Nanobody mutations against a Myxococcota sigma factor

A tryptophan stands out on a helical surface of the target, the ECF RNA polymerase sigma-E factor from Myxococcota, amid a mix of nonpolar, polar and charged side chains. The binder facing it is a 126-residue nanobody. All structures and binding effects here are computed estimates, untested by experiment.

Target sequence: MPAVRDDTDLQLIERWREGDRRAGNLLVDRYFAQLRAFFLTAVGDADREDLVQETFRRLVSAVPNFEGRSSFRTYLFKIARFTLLDFLRQRYRGKGEFDPMLHSVEDVDGVSPSHLVTAIERHQQLLGCVRKLPVETKQLLELYYWHDHTAAELAEGFGIPERTLRSRLVAARNRLHACMQDGAAPTNELDLALEGQLRQIGEFLRSGRVT

Starting nanobody: EVQLVESGGGLVQPGGSLRLSCAASGRISSFSAMAWYRQAPGKGRELVAGIAAFNGTNYADSVKGRFTISRDNAKNTLYLQMNSLRPEDTAVYYCAADKPPIRLYGPFDEEDLDYWGQGTLVTVSS

Backbone model:
């Protein structure tokens, strides 16, 4: 009982692959709150529950094929990312195909954030700007700042070099600066303050008050 | 924080049917485990049926084919449809639920279920 809760993700997923259902239950329970938080700013409450369910359904189907090339967390959130993209693509009614490098969640009609976002009182302008980012950029920024993924983990999960991923994080912050302010390029002090705000949102999400 | 209240028990003739309901006060995740247990006079509690995410249901051999567990997540309510009732089904029926917000699989062991209702009596006799 306590010893099973101390097991690493790798130990749990290997036991799960071998048929240990208790290991599977423990592993998904470990990430449930984080997964629900991942969808918080993208979709409303009912859709959020559906996307969480679909993400775990896809995970269960994928477990036999997990090779350990990435952390379990990276693998799970890759499934979550694509689950959201499929959801948005199915509802996109604009011209052409939905392109996560160009379109935001705000470009998809009838998709609003969870009402629980209003509980994050201090950062509402920033949260609004995050929703206006292209979805892939939004996901990258959120995983880095709110869900504690390292740049190396994200580089692997997105299939790009770590240097490229770090440049995309800088570009994402520059887009947020432009959205929040009229005009001048940010100073280093302003950029550090923005990173601080992003991390404060992450701390709030991890507190469990909105999940 | 979560309270469970059972209803729908009563006296029924052999071969009859009842539907038990369990209303939850407070938020229960649609992915968590819930279960029905029963305790006949002079016996220990036993699992009747459980429900979890996706793969969902499990039944005691003694009720398989006669009882159906279901839940309505919009109403925050668990049900047990009991058909073809027998005198040996006479028991107090308890609703139980997990505290963890997700459980993919059983078993629905008594020690793993955190919230319990007060029970509802089902009596099957002529």
């Amino acid at each position: 009982m306590p010893a099973v809760r101390d097991d690493t993700d790798l130990q749990l997923i290997e036991r799960w692959r071998e048929g240990d259902r208790r290991a599977g239950n423990l592993l998904v329970d470990r990430y449930f709150a984080q997964l629900r938080a991942f969808f918080l700013t993208a979709v409303g409450d009912a859709d959020r529950e559906d996307l969480v369910q679909e993400t775990f359904r896809r995970l269960v189907s994928a477990v036999p094929n997990f090779e350990g090339r990435s952390s379990f967390r990276t693998y799970l959130f890759k499934i979550a990312r694509f689950t959201l993209l499929d959801f948005l693509r199915q509802r996109y009614r604009g011209k052409g195909e939905f392109d996560p490098m160009l379109h935001s969640v705000e470009d998809v009609d009838g998709v609003s954030p969870s009402h629980l976002v209003t509980a994050i009182e201090r950062h509402q302008q920033l949260l609004g700007c995050v929703r206006k980012l292209p979805v892939e950029t939004k996901q990258l920024l959120e995983l880095y700042y709110w869900h504690d993924h390292t740049a190396a983990e994200l580089a692997e999960g997105f299939g790009i070099p770590e240097r490229t991923l770090r440049s995309r994080l800088v570009a994402a912050r520059n887009r947020l600066h432009a959205c929040m302010q009229d005009g001048a390029a940010p100073t280093n002090e302003l950029d550090l303050a923005l990173e601080g705000q992003l991390r404060q949102i992450g701390e709030f999400l991890r507190s469990g008050r909105v999940t | 924080e979560v309270q469970l209240v059972e209803s729908g028990g009563g006296l029924v003739q052999p071969g009859g049917s009842l539907r038990l309901s369990c209303a939850a006060s407070g938020r229960i995740s649609s992915f968590s485990a819930m279960a029905w247990y029963r305790q006949a006079p002079g016996k220990g509690r036993e699992l009747v049926a459980g429900i979890a995410a996706f793969n969902g249901t499990n039944y005691a051999d003694s009720v398989k084919g006669r009882f159906t567990i279901s839940r309505d997540n919009a109403k925050n309510t668990l049900y047990l449809q009991m058909n073809s009732l027998r005198p040996e089904d006479t028991a107090v029926y308890y609703c139980a639920a997990d505290k963890p917000p997700i459980r993919l699989y059983g078993p629905f062991d008594e020690e793993d279920l955190d919230y319990w209702g007060q029970g509802t009596l089902v009596t099957v006799s002529s």

Numbering runs sequentially along each chain and follows no antibody scheme. Mutations are always in the binder, and each mutant is compared with the incumbent, the best design so far.

1. Do P101Y and L104F, both in CDR3, leave the target bound more firmly than the starting design does? No, less firmly, by prediction. Binder Pro101 originally rests on target Phe32, while Leu104 nestles against target Trp16, Val28 and Val60 and makes a backbone hydrogen bond to Asn25. The mutant has no reliable pose. The rings may be too bulky, but their effects cannot be separated here.

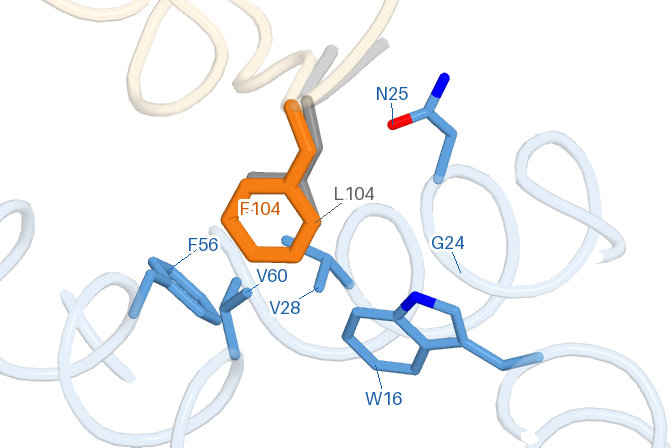
L104F near target Trp16, Val28 and Val60, with the old side chain gray, the new one orange and target residues blue. Dashes in these pictures mark polar contacts in a single prediction; a bond that most other predictions lack is treated as absent in the text.

2. Would L104N be worth keeping? No, predicted binding declines sharply. Leucine's contacts give way to an uncertain placement of the nanobody. Asparagine is similar in size but polar, so it probably makes a poor partner for the nonpolar patch of target Trp16, Val28 and Val60.

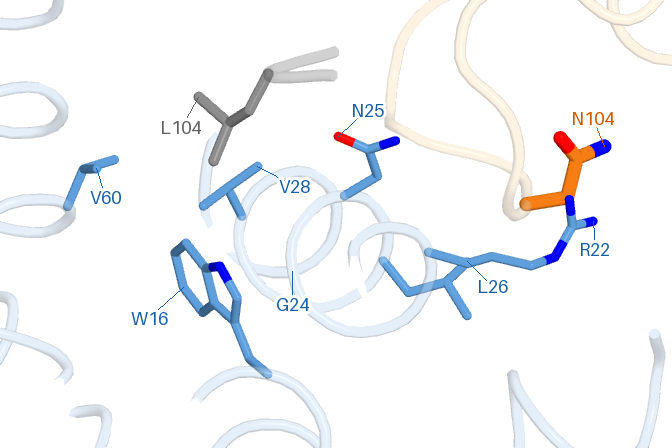
L104N laid onto the earlier design's pose, near target Trp16, Asn25, Val28 and Val60.

3. Is the mutant with P100H and L104Q a downgrade from the incumbent? Yes, a predicted downgrade. Binder Pro100 only grazes target Asp29, whereas Leu104 fills the nonpolar patch. No trustworthy pose emerges for the pair. Another polar amide at 104 is a plausible cause, though the histidine may contribute.

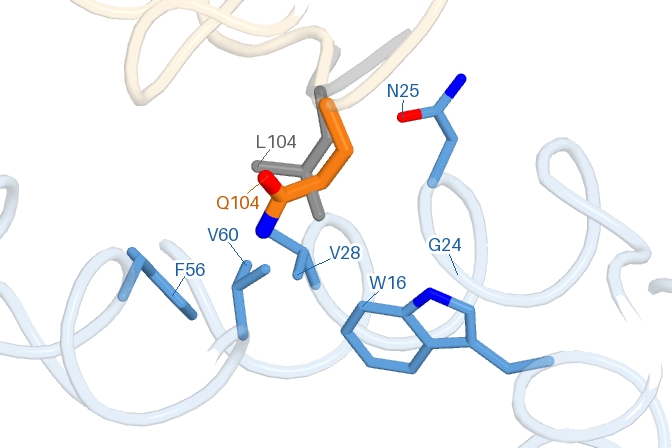
L104Q near target Trp16, Asn25, Val28 and Val60.

4. Does combining L104Y with Y105F help or hurt? It hurts in the model. Binder Tyr105 lies against target Trp16 and Arg21 and hydrogen-bonds to Trp16. The new contacts are uncertain, but phenylalanine lacks tyrosine's hydroxyl, and a tyrosine at 104 may crowd leucine's site. Either could account for the loss.

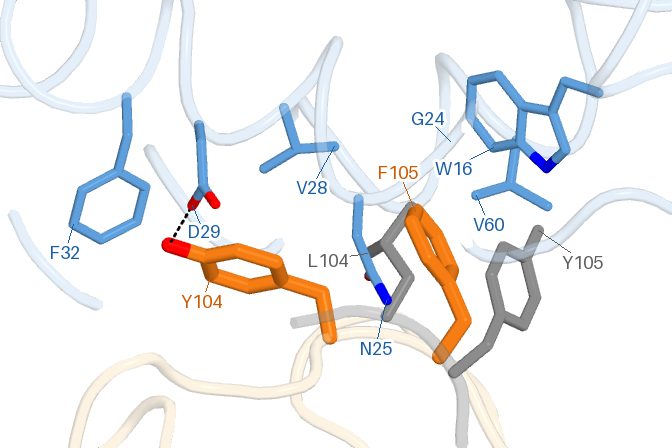
L104Y and Y105F near target Trp16, Asn25, Val28 and Val60.

5. Does P100R hold the target more firmly than the incumbent does? Yes, far more firmly, by prediction. Where proline merely brushes target Asp29, arginine settles against it, plausibly helped by their opposite charges. An unfavorable approach between CDR1 Arg27 and target Arg36 also disappears. P100R is carried forward.

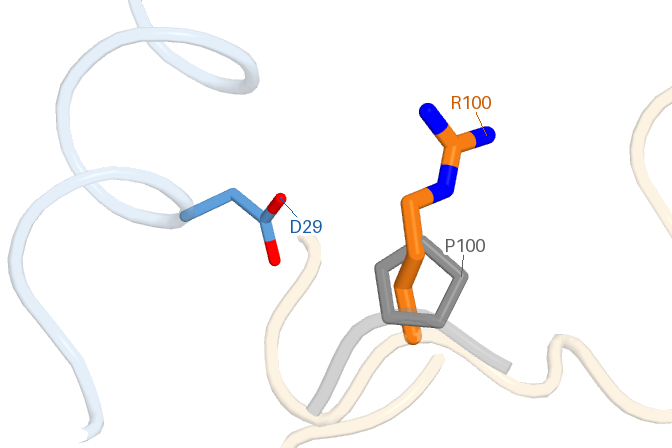
P100R beside target Asp29.

6. Would F31I in CDR1 and G56R in CDR2 be worth adopting together? Yes, computed binding improves. Binder Phe31 contacts target Phe32, Val52 and Gln53; isoleucine keeps only Gln53, but neighboring binder Ser30 gains a hydrogen bond to that glutamine. Binder Arg56 skims target Val60, where glycine has no steady partner. The hydrogen bond may outweigh the lost packing, though neither mutation can be credited alone. Both are kept.

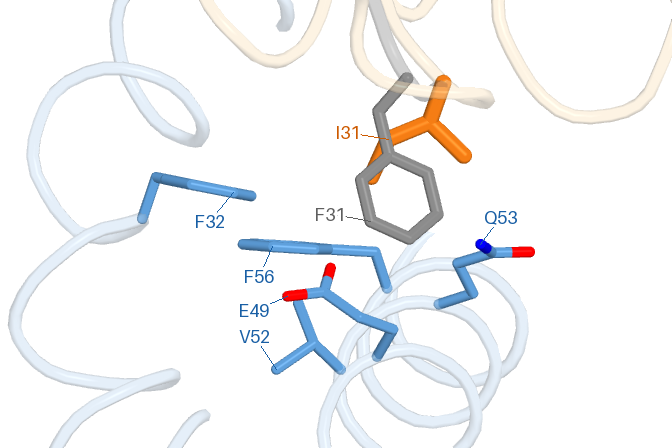
F31I near target Phe32, Val52 and Gln53.

7. Should I31L be considered a downgrade? No, it is predicted to be essentially a lateral move. Both isomers lean on target Gln53, suggesting that this contact is indifferent to where the side chain branches. Ile31 stays in the binder.

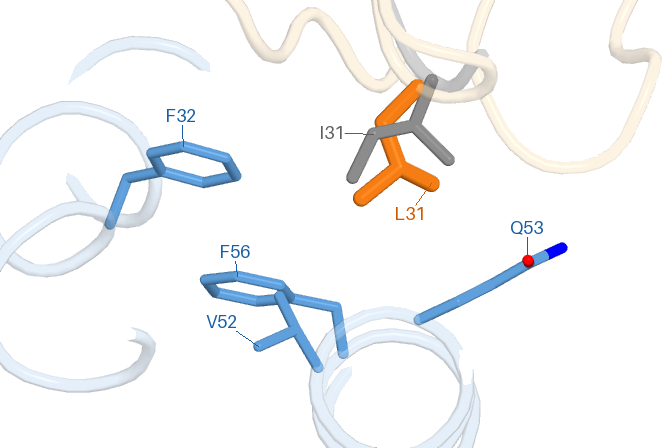
I31L near target Phe32, Val52 and Gln53.

8. Does L104G help or hurt? It hurts modeled binding badly. Glycine has no side chain to replace leucine's against target Trp16, Val28 and Val60, and the mutant cannot be placed with confidence. An uncovered patch and a floppier loop are likely reasons.

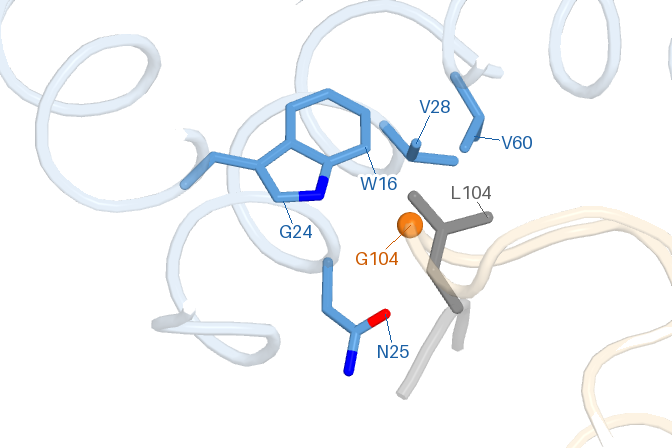
L104G near target Trp16, Val28 and Val60.

9. Do S30F and P101E tighten the hold on the target? No, the expected hold is weaker. Binder Ser30's hydrogen bond to target Gln53 becomes a glancing touch from phenylalanine. Glutamate at 101 still meets target Phe32, but brings a charge to a nonpolar ring. Either cost might outweigh the salt bridge that appears between binder Arg100 and target Asp29.

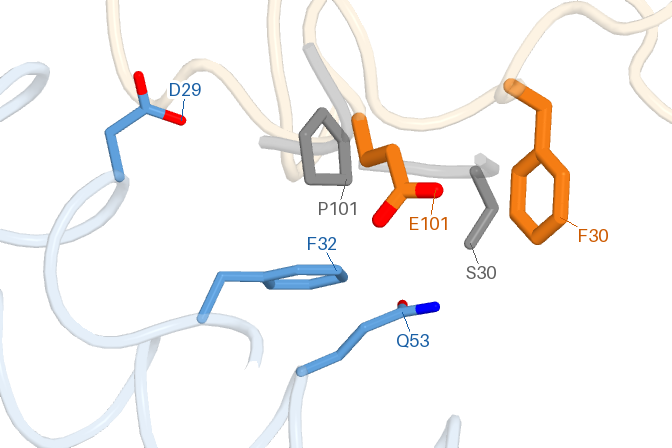
S30F and P101E with target Asp29, Phe32 and Gln53.

10. If D112E were adopted, would it be worth keeping? Yes, predicted binding improves. CDR3 Asp112 pairs with target Arg22 in the starting design but has no steady partner in the incumbent. Glutamate forms that salt bridge, presumably through its longer reach, and binder Phe108 also comes to rest on Arg22. This mutant becomes the incumbent.

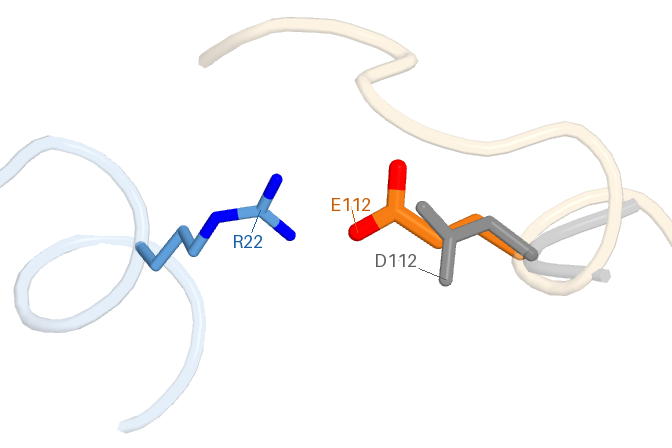
D112E beside target Arg22.

11. Is R56N a step down from the incumbent? No, the prediction is a step sideways. Binder Arg56 hardly reaches target Val60, and asparagine makes no lasting contact, so there seems little to lose. Arginine is retained.

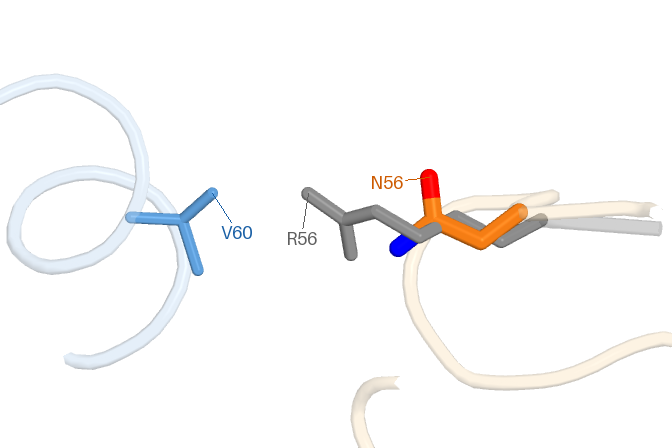
R56N near target Val60.

12. Does R100E help or hurt? It is predicted to hurt. Binder Arg100 touches target Asp29 only lightly in this incumbent, but glutamate puts a negative charge beside that acid. Repulsion is the likely reason, consistent with arginine's advantage over proline.

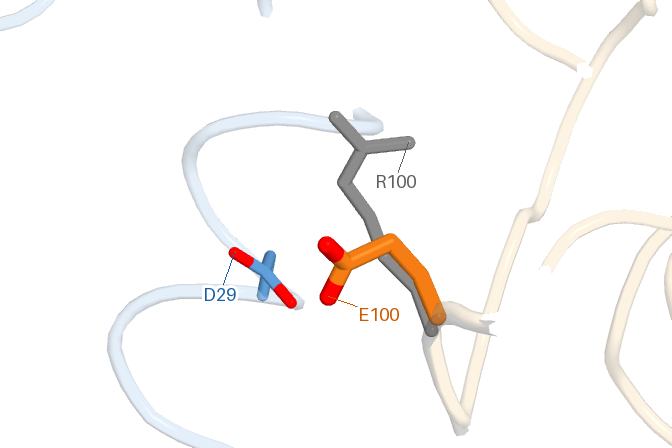
R100E beside target Asp29.

13. Does F54L leave the target more firmly bound? No, less firmly in the model. CDR2 Phe54 spans target Gln53, Phe56 and Arg57, whereas leucine misses Phe56. Binder Ser30 also loses its hydrogen bond, and a new contact between binder Ile31 and target Phe32 apparently fails to compensate. The broad aromatic ring seems the better fit.

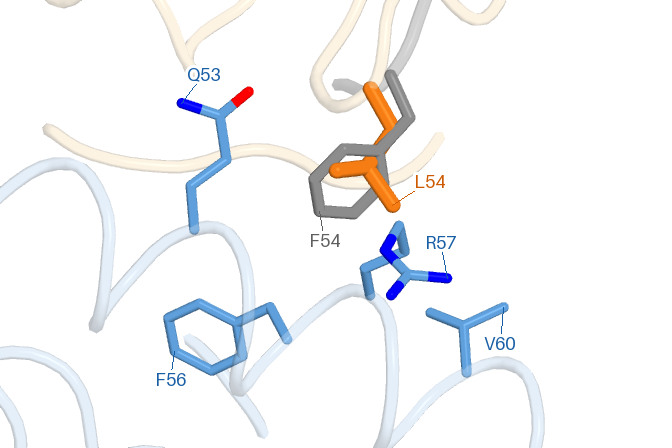
F54L near target Gln53, Phe56 and Arg57.

14. Would R56F be worth keeping? Not especially; computed binding barely changes. Phenylalanine turns arginine's faint contact with target Val60 into real packing, yet brings no clear benefit, which the contacts do not explain. The incumbent stands.

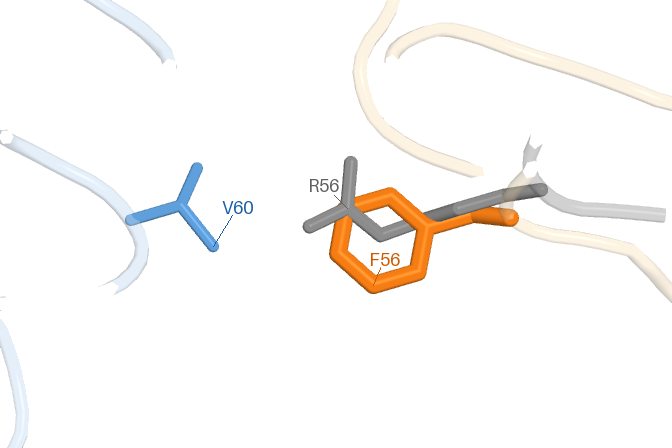
R56F near target Val60.

15. Is the mutant with Y105D and F108W a downgrade? Yes, a large one by prediction. Aspartate at 105 keeps the contact with target Arg21 and the backbone bond to Asn25, but loses Trp16 entirely. Tryptophan at 108 gives up phenylalanine's packing against target Arg21 and Arg22. Elsewhere, binder Arg56 meets the like-charged target Arg21, and binder Phe54 trades target Gln53 for Val60. The lost aromatic contacts probably matter, though neither mutation is isolated.

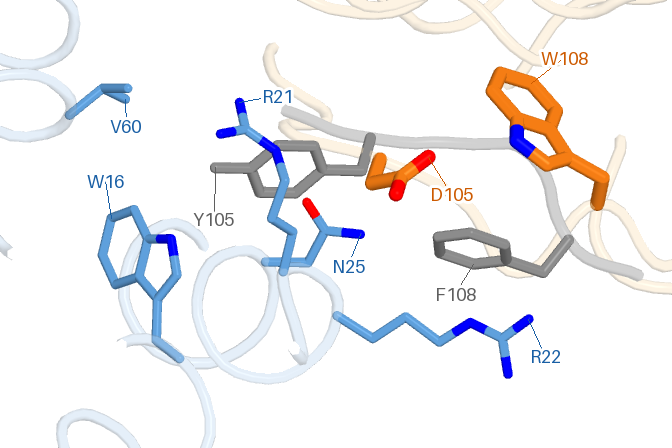
Y105D and F108W with target Trp16, Arg21, Arg22 and Asn25.

16. Does L104F alone help or hurt? It hurts predicted binding. Phenylalanine keeps leucine's contacts and adds target Gly24, Phe56 and Leu59, while binder Arg103 gains a salt bridge to target Asp29. These gains do not explain the decline; perhaps the ring fits only with strain.

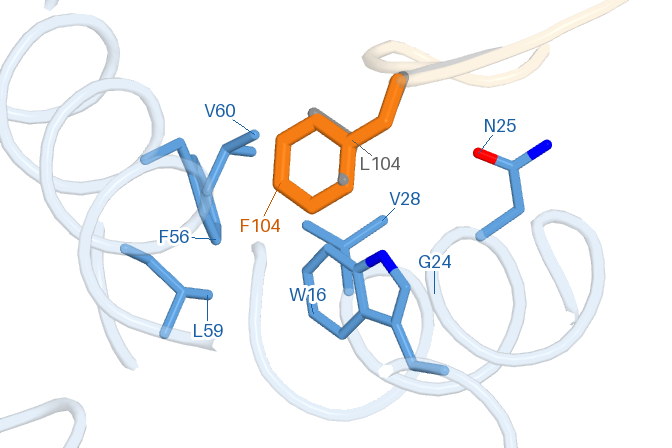
L104F among target Trp16, Gly24, Val28, Phe56, Leu59 and Val60.

The best design overall carries F31I, G56R, P100R and D112E, and is predicted to bind far better than the start, with a confidently modeled interface.

Final nanobody: EVQLVESGGGLVQPGGSLRLSCAASGRISSISAMAWYRQAPGKGRELVAGIAAFNRTNYADSVKGRFTISRDNAKNTLYLQMNSLRPEDTAVYYCAADKRPIRLYGPFDEEELDYWGQGTLVTVSS

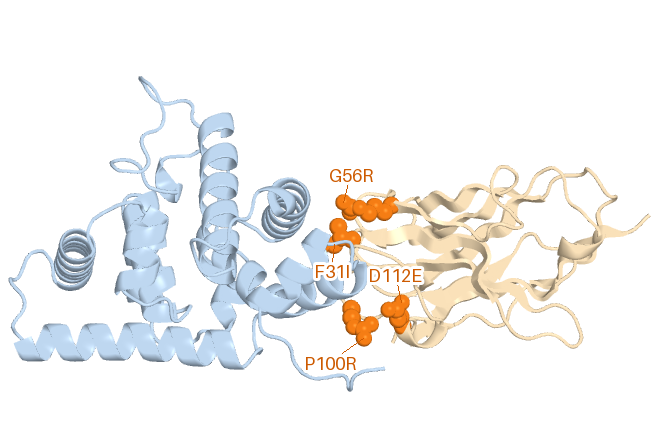
The whole final complex, with the target pale blue, the binder pale orange and the side chains that differ from the start as orange spheres.

The predictions favor an interface carried mainly by CDR3. Binder Leu104 covers target Trp16, Val28 and Val60, Tyr105 both packs against and hydrogen-bonds to Trp16, and both backbones engage target Asn25. Binder Pro101 and Ile102 extend the nonpolar contact to target Phe32. Around this core, complementary charges are preferred: arginine at 100 near target Asp29, and glutamate at 112 joining binder Asp109 and Phe108 at target Arg22.

Outside CDR3, the models favor an aromatic ring at binder position 54, and a hydrogen-bonding serine at 30 beside isoleucine or leucine at 31, while binder position 56 is tolerant. They argue against polar, aromatic or absent side chains at 104, an acid at 100, and replacing Tyr105 and Phe108 together in a way that gives up their contacts.